# Side-chain replacements in a minibinder against a bacterial DUF192 protein

The target, a bacterial DUF192 domain-containing protein: MLPTVKLGDQEVKLEVASSSEEIEHGLMYRTSMPETQGMVFLFHPHRPVAFWMYHTLISLDMLFVRDGKIVKICKQVPPCKSEDTSKCPTYPAESTIDVSEVIEVNGGYCDRHGVKEGDSVQFDFPSK

The starting design, a 64-residue minibinder: MRYFVVVWLKDGSVEQVEVDEPKEMEFSDDVLDVVLKNGSVVRIFVDKSKVKMAYVKPEGVYGN

Modelled complex:
């Protein structure tokens, strides 16, 4: 059973990326994703990260989370289809950001559903 | 800054090799050569026919 989070006016089901392999793969090669579905990347303990769109085929909103709050949103992040990874920008631009989680949803989700930096998030992880 | 060569195999496994800052990467039948900015070459022996994809990333870069 997938965890959920309320983001704006919708409940979003989250695939979980927690292993190094899952975090590395992310949403690579996905051609579509349901509006109320996304992915949560777990960084426990928290650490500085940057994200990229290498081999990602759809636009995403990236929500950087620390201490149960969205501290940064990168909106409408475009695909990077280059085989040369040096051509893929990282997000946030020119820096890392210390996070406990990153949430990725369809590009434009935050504008469509009223999600803003500073919003609280509470994940509903299923018990065993 | 640390960099990693990430090699995804068709069987679903992934290997990572730490390298100094890379300049370019070239793949042949059984060798992946990573040319470093310092002029050195890191040679990784891997059967190209078993590789799904390979790339270089900086440490701390994840996701999509």
């Amino acid at each position: 059973m997938l965890p959920t989070v309320k983001l704006g006016d919708q409940e979003v089901k989250l695939e979980v990326a927690s292993s190094s392999e899952e975090i590395e793969h992310g949403l690579m090669y996905r051609t579509s994703m349901p509006e109320t579905q996304g992915m949560v990347f777990l960084f426990h303990p928290h650490r500085p990260v940057a994200f990229w769109m290498y081999h990602t085929l759809i636009s995403l909103d990236m929500l950087f989370v620390r201490d149960g709050k969205i501290v940064k949103i990168c909106k409408q992040v475009p695909p990077c289809k280059s085989e040369d990874t040096s051509k893929c920008p990282t997000y946030p631009a020119e820096s890392t950001i210390d996070v406990s989680e990153v949430i990725e949803v369809n590009g434009g989700y935050c504008d469509r559903h009223g999600v803003k930096e500073g919003d609280s998030v509470q994940f509903d992880f299923p018990s065993k | 800054m640390r960099y990693f060569v990430v090699v995804w195999l068709k069987d679903g496994s992934v290997e990572q090799v730490e390298v100094d800052e890379p300049k370019e990467m070239e793949f042949s039948d059984d060798v992946l050569d990573v040319v470093l900015k310092n002029g050195s070459v890191v040679r990784i022996f891997v059967d190209k026919s078993k590789v799904k994809m390979a790339y270089v990333k900086p440490e701390g870069v994840y996701g999509n």

The site included a target helix carrying Glu21, Ile23, Glu24 and His25, a hydrophobic patch around Phe43, Val49 and Phe51, and neighbouring loops bearing Tyr29, Trp52 and Thr85. The binder met it with strands 1, 2 and 6 and a tail running from Gly60 to Asn64.

All structures and binding effects here were computed, not measured, and may be mistaken. Every replacement was made in the binder, and each variant was compared with the baseline, the best design up to that point.

## Asp30 to Tyr and Asp47 to Pro

Tyrosine in place of Asp30, together with proline in place of Asp47, scored level with the baseline. Neither loop position made steady contact with the target before or after, which probably explains the indifference. The starting design remained the baseline.

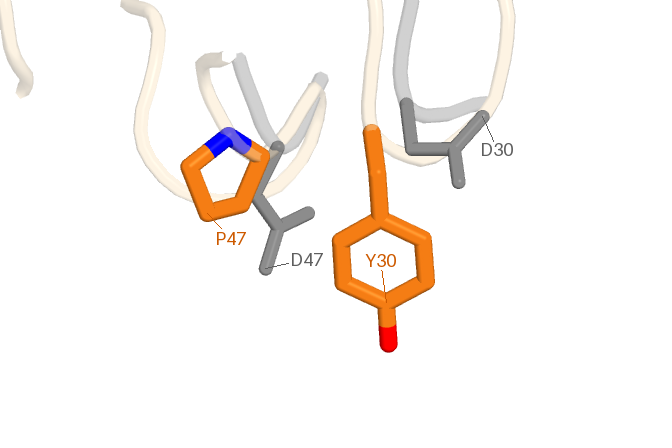
Tyr30 and Pro47 replace aspartates with no target residue near enough to draw; close-ups show old side chains in gray, new ones in orange and target residues in blue. Each close-up shows one of several predicted models, with close polar atoms joined by dashes; some don't hold up in repeat predictions, and the text doesn't count them.

## Val61 to Tyr

Tyrosine in place of Val61 was predicted to diminish binding sharply and was dropped. The valine had rested against the target's Trp52 and Thr90, whereas the variant had no reliable docked position. A long aromatic side chain may not fit that space.

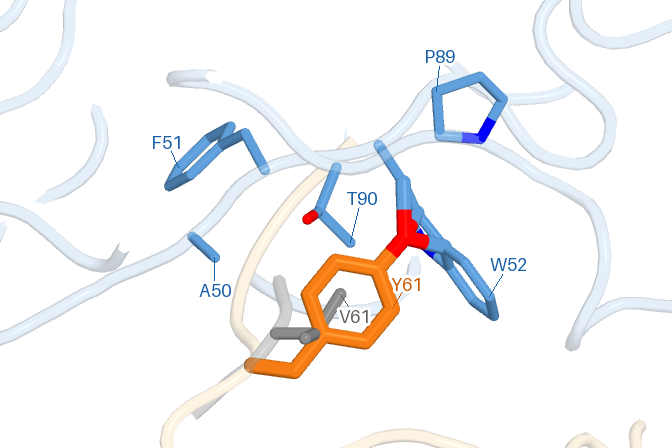
Tyrosine in place of Val61, with target Ala50, Phe51, Trp52, Pro89 and Thr90.

## Pro58 to Thr

With threonine in place of Pro58, the design scored far below the baseline and was set aside. No convincing complex emerged, although the proline had only grazed the target's Trp52. Contacts do not explain this loss; proline's rigid backbone may have helped aim the tail.

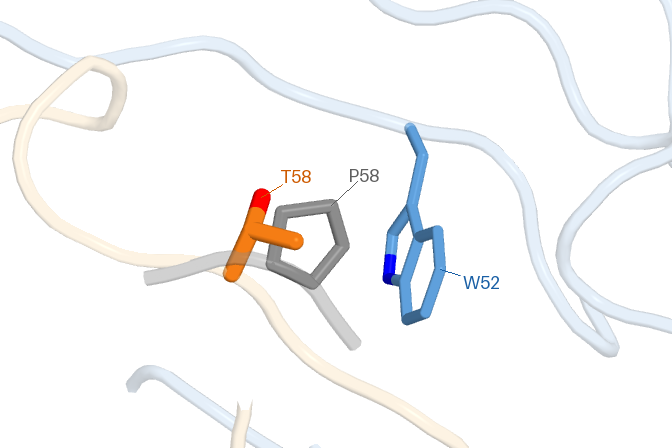
Threonine in place of Pro58, laid onto the earlier design's pose, with target Trp52.

## Tyr62 to Val

Valine in place of Tyr62 left the score essentially unchanged and was not adopted. It kept the tyrosine's packing with target Ile23, Phe43, Val49 and Phe51 and the backbone hydrogen bond to Ala50, but lost the bonds to Arg47 and Trp52. The binder's Gly63 took up backbone pairing with Trp52. Covering the hydrophobic patch seemed to matter more than having a ring or hydroxyl.

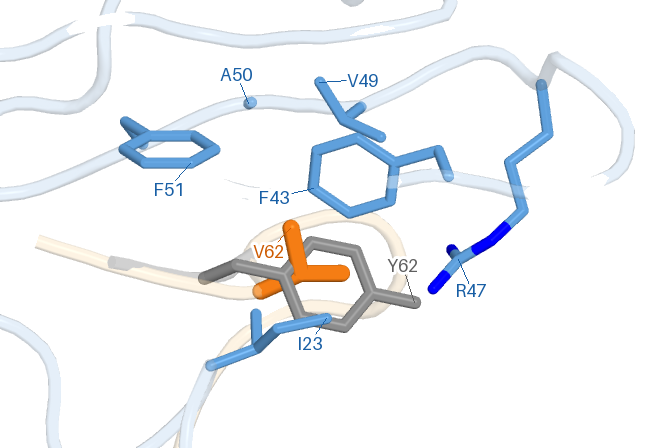
Valine in place of Tyr62, with target Ile23, Phe43, Arg47, Val49, Ala50 and Phe51.

## Lys57 to Ala

Alanine in place of Lys57 was far inferior by the score and was discarded. The lysine, on strand 6, had lain against target Trp52 and Glu24 and formed a salt bridge with the latter. Alanine offers neither reach nor charge, a likely reason the variant could not be placed with confidence.

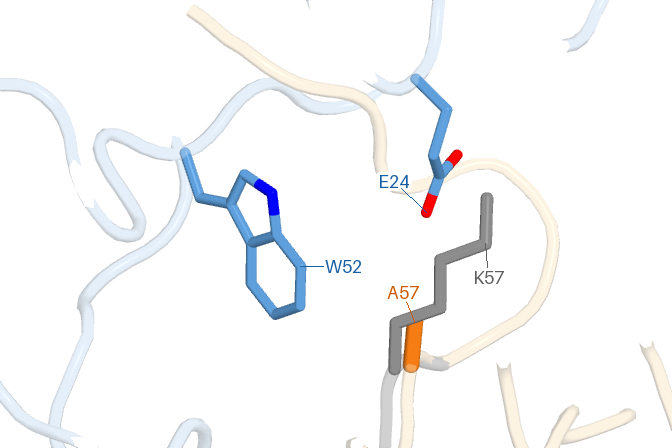
Alanine in place of Lys57, with target Glu24 and Trp52.

## Gly63 to Ile

A large drop in predicted binding followed isoleucine in place of Gly63, so the glycine stayed. Its backbone had hydrogen-bonded to that of target Ile23, and the variant lacked a dependable pose. A branched side chain may have crowded this close approach or restricted the tail's bend.

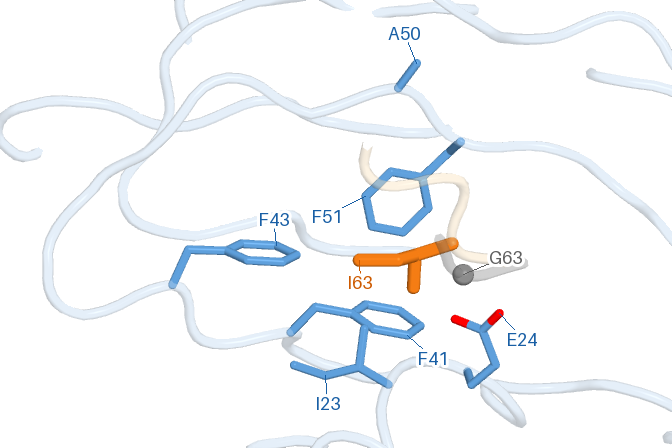
Isoleucine in place of Gly63, with target Ile23, Glu24, Phe41, Phe43, Ala50 and Phe51.

## Val56 to Ile

Isoleucine in place of Val56 scored on a par with the baseline, which stood. Both residues hydrogen-bonded to target Thr85 through their backbone, so the extra carbon apparently had little to contribute.

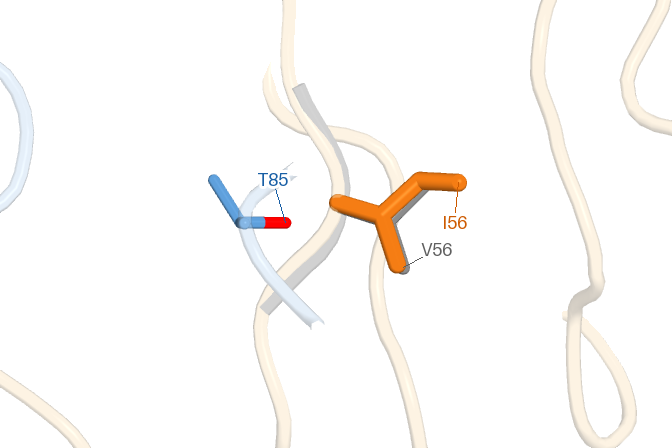
Isoleucine in place of Val56, with target Thr85.

## Val14 to Gln and Asn64 to Leu

Glutamine in place of Val14, combined with leucine in place of Asn64, scored far below the baseline and was not kept. Val14 had touched target Glu21, while Asn64 had hydrogen-bonded to Leu27, Trp52, Tyr54 and Thr56. The variant's placement was uncertain. Leucine cannot make side-chain hydrogen bonds, but either replacement could have caused the loss.

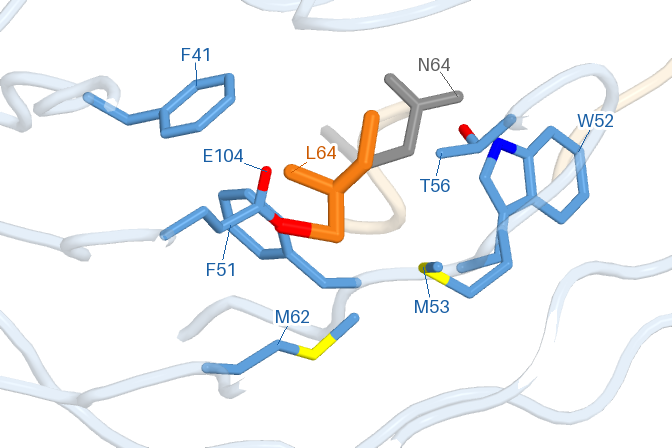
Leucine in place of Asn64, with target Phe41, Phe51, Trp52, Met53, Thr56, Met62 and Glu104.

## Met53 to Glu

Glutamate in place of the binder's Met53 was predicted to boost binding. On strand 6, the methionine had leaned on target Met28 and Tyr29; the glutamate instead hydrogen-bonded to Tyr29 and His55. Both have polar groups that can donate to a carboxylate, which plausibly suited them better than a greasy neighbour. This variant became the baseline.

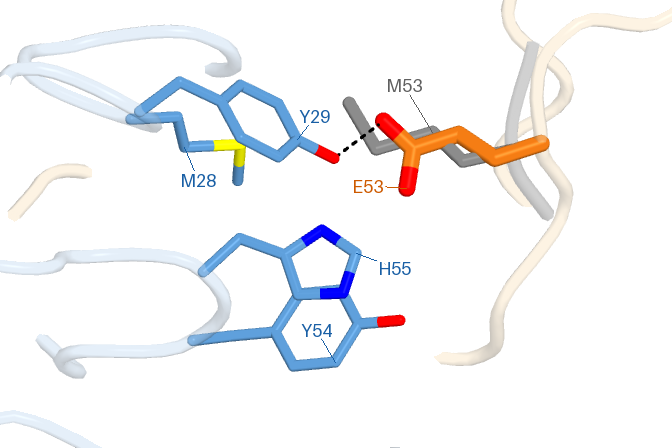
Glutamate in place of binder Met53, with target Met28, Tyr29, Tyr54 and His55.

## Glu53 to Ala

Alanine in place of the new Glu53 proved far inferior by the score. The hydrogen bonds to target Tyr29 and His55 gave way to glancing contact, suggesting that glutamate's benefit came from its own interactions and not merely from removing methionine. Glu53 was retained.

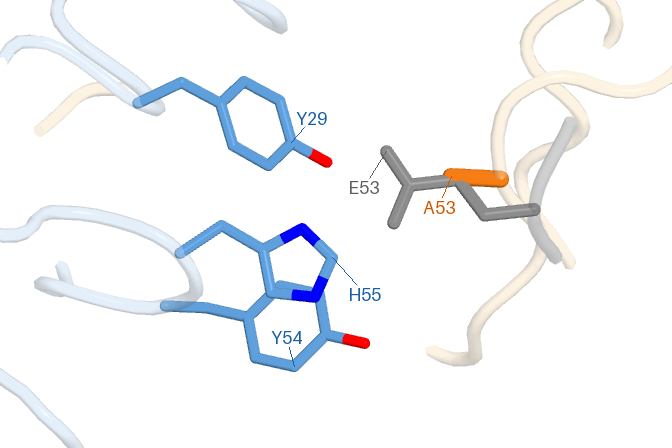
Alanine in place of Glu53, with target Tyr29, Tyr54 and His55.

## Val14 to Met

Methionine in place of Val14 scored above the baseline. From strand 2, valine had reached only Glu21 on the target helix, whereas methionine also lay along Ser20 and Glu24. Even polar residues have carbon atoms to pack against, and the longer, flexible side chain probably covered more of them. The binder's Asn64 also traded backbone pairing with target Leu27 for packing. Met14 joined Glu53 in the baseline.

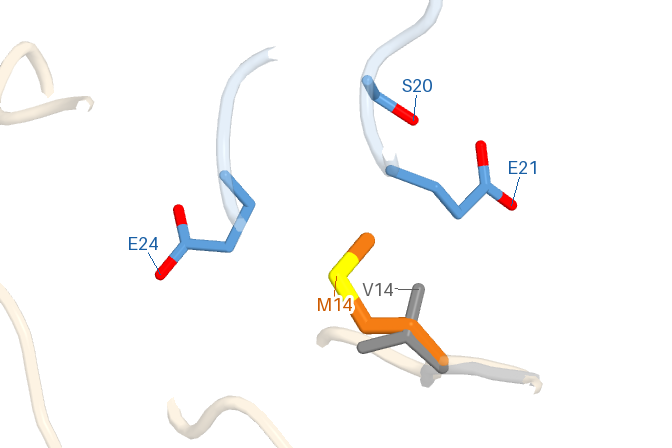
Methionine in place of Val14, with target Ser20, Glu21 and Glu24.

## Tyr62 to Asn

Asparagine in place of Tyr62 was predicted to diminish binding and was rejected. It still met target Phe43 and Ala50 but lost Ile23, Arg47, Val49 and Phe51, and the tail shed backbone bonds to Trp52. Since the similarly small valine had been tolerated, polarity against a hydrophobic patch was a likelier problem than size.

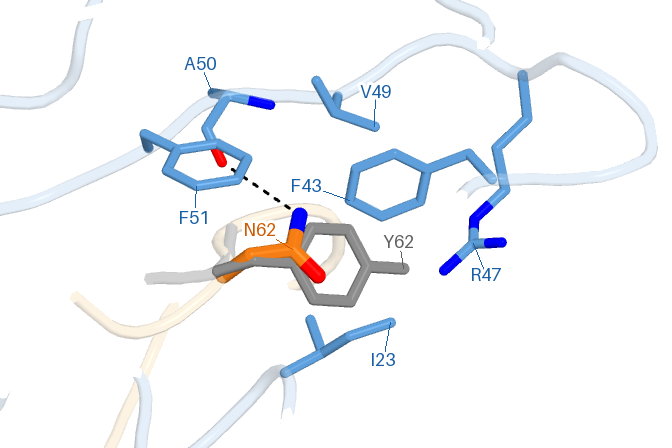
Asparagine in place of Tyr62, with target Ile23, Phe43, Arg47, Val49, Ala50 and Phe51.

## Val61 to Ile and Tyr62 to Trp

The variant with isoleucine in place of Val61 and tryptophan in place of Tyr62 scored below the baseline and went no further. Ile61 preserved the contacts with target Trp52 and Thr90. Trp62 lay against Phe43, Arg47 and Val49 but missed Ile23 and Phe51, and the binder's Gly63 lost its bond to Ile23. The larger ring may have seated poorly, though neither replacement was tested alone.

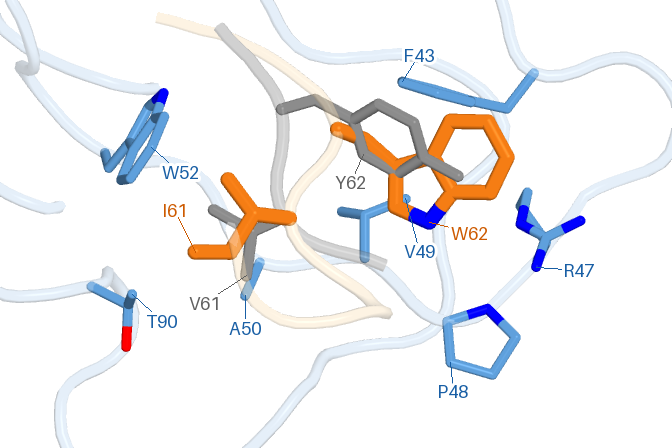
Isoleucine in place of Val61 and tryptophan in place of Tyr62, with target Phe43, Arg47, Pro48, Val49, Ala50, Trp52 and Thr90.

## Trp8 to Gln and Tyr55 to Ala

Glutamine in place of Trp8, along with alanine in place of Tyr55, greatly diminished predicted binding. Trp8 had covered target Glu21, Glu24 and His25. Tyr55 had hydrogen-bonded to Glu24 and nestled among Trp52, Tyr54 and Thr85. Removing both broad surfaces left no credible complex, although their separate contributions remained unknown. Both aromatics stayed.

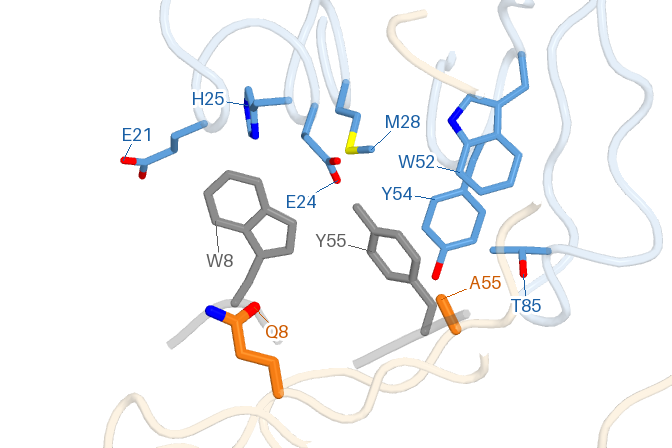
Glutamine in place of Trp8 and alanine in place of Tyr55, with target Glu21, Glu24, His25, Met28, Trp52, Tyr54 and Thr85.

## Val56 to Ile alongside Met14 and Glu53

Tried on the updated baseline, isoleucine in place of Val56 again made no clear difference to the score. The backbone bond to target Thr85 persisted, and the binder's Asn64 stopped packing against Leu27 at no evident cost. Valine was kept.

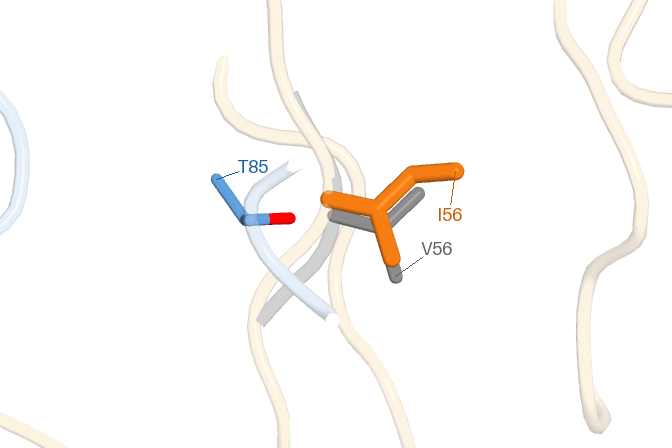
Isoleucine in place of Val56, with target Thr85.

## Ala54 to Phe and Asn64 to Gly

Phenylalanine in place of Ala54, paired with glycine in place of Asn64, was superior by the score. Binder position 54 had no steady target contact with either side chain. Gly64 gave up asparagine's contacts with target Met53 and Thr56 but kept backbone pairing with Trp52, regained it with Leu27 and added a backbone hydrogen bond to Glu104.

Shedding the side chain may have let the chain end settle more closely, while Phe54 might have acted within the binder's fold. Credit could not be divided, and both entered the baseline.

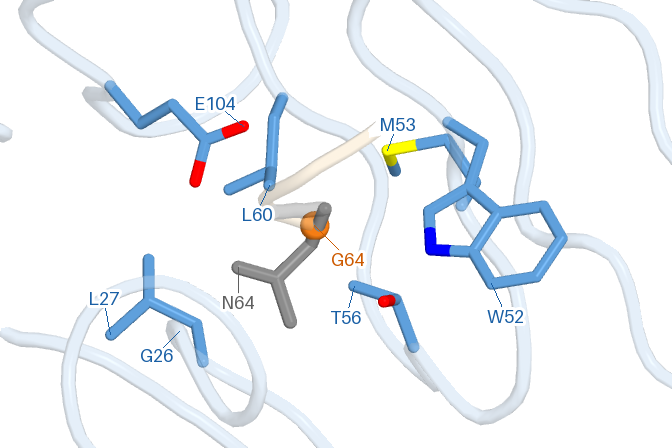
Glycine in place of Asn64, with target Gly26, Leu27, Trp52, Met53, Thr56, Leu60 and Glu104.

## Gln16 to Glu

Glutamate in place of Gln16 scored about the same as the baseline and was not carried forward. The glutamine, on strand 2, had only brushed target Glu24. The replacement brought like charges close together, yet no clear penalty appeared, perhaps because the contact was peripheral.

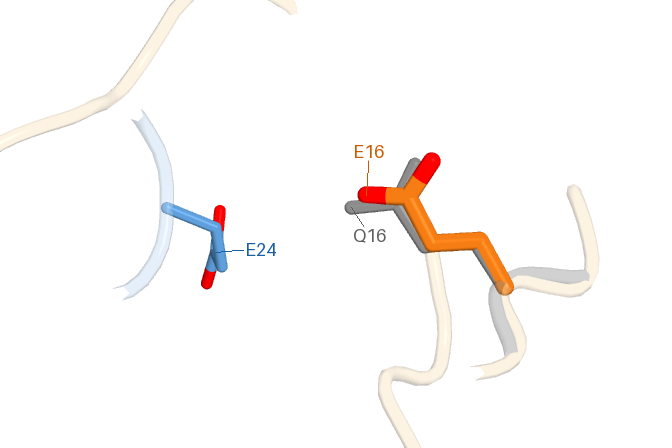
Glutamate in place of Gln16, with target Glu24.

## Glu53 to Gln and Lys57 to Thr

Glutamine in place of Glu53, with threonine in place of Lys57, fell far below the baseline and was discarded. Gln53 still hydrogen-bonded to target Tyr29 and His55 and added Tyr54. Thr57 touched Trp52 but lost the packing and salt bridge with Glu24. The earlier alanine result made the missing lysine the likelier cause, though neutralizing position 53 may also have mattered.

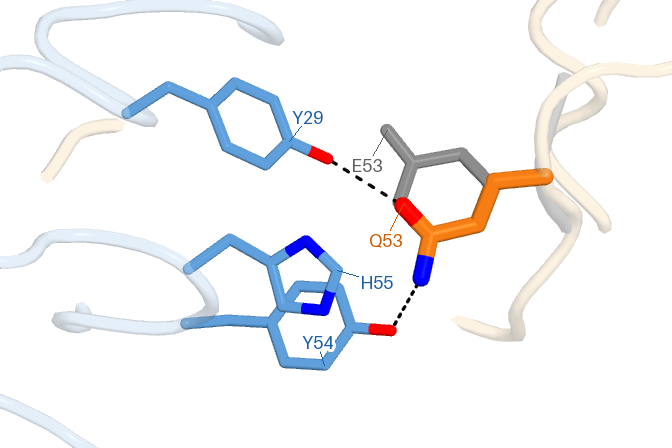
Glutamine in place of Glu53, with target Tyr29, Tyr54 and His55.

## Met25 to Leu

Predicted binding held steady with leucine in place of Met25. Neither side chain at this strand 3 position consistently touched the target, and the baseline was unchanged.

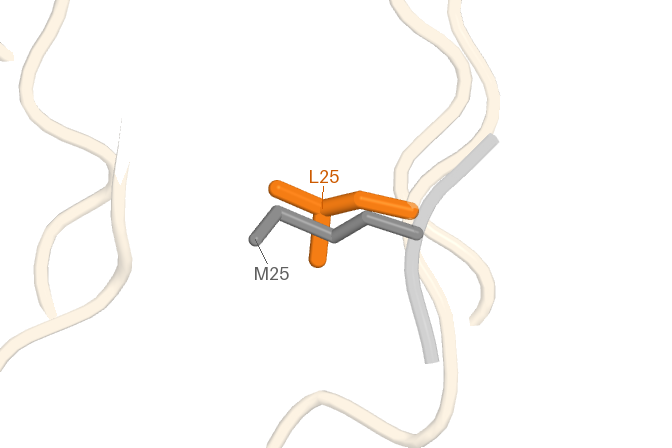
Leucine in place of Met25, with no target residue near enough to draw.

## The final design

The best design overall: MRYFVVVWLKDGSMEQVEVDEPKEMEFSDDVLDVVLKNGSVVRIFVDKSKVKEFYVKPEGVYGG

It carried methionine in place of Val14, glutamate in place of Met53, phenylalanine in place of Ala54 and glycine in place of Asn64. It scored far above the starting design, and its interface was predicted with confidence.

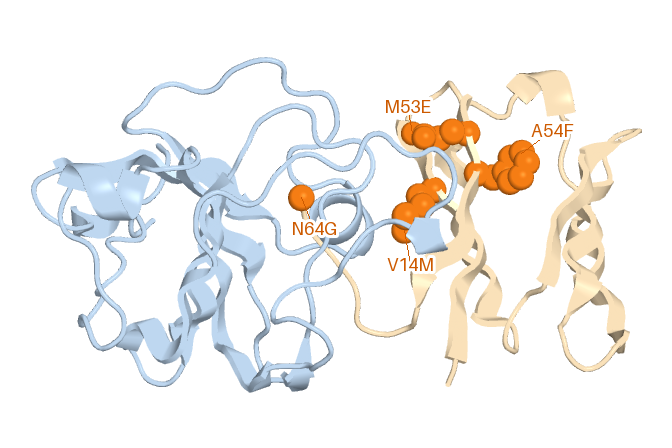
The whole final complex, with the target in pale blue, the binder in pale orange and side chains that differ from the start as orange spheres.

## What this target wants from a binder

Around the target's helix and Trp52, the predictions favored long side chains and broad surfaces. Binder Met14 spread along the helix, and Lys57 supplied both packing and a positive partner for target Glu24. Binder Trp8 and Tyr55 appeared important, at least as a pair. At binder position 53, glutamate was preferred, with the reach to hydrogen-bond to target Tyr29 and His55.

In the binder's tail, the predictions favored close backbone pairing with the target: compact valine at 61, tyrosine or valine at 62 to cover the hydrophobic patch, and glycine at 63. Glycine at 64 was also favored, though tested only with Phe54. Pro58 seemed worth preserving despite its minimal contact.

The computed results argued against shortening binder Lys57 or Glu53, placing a small polar residue at 62, or adding much bulk at 61 or 63. The replacements tried at binder positions 16, 25, 30, 47 and 56, where side chains had little or no contact with the target, offered no predicted gain.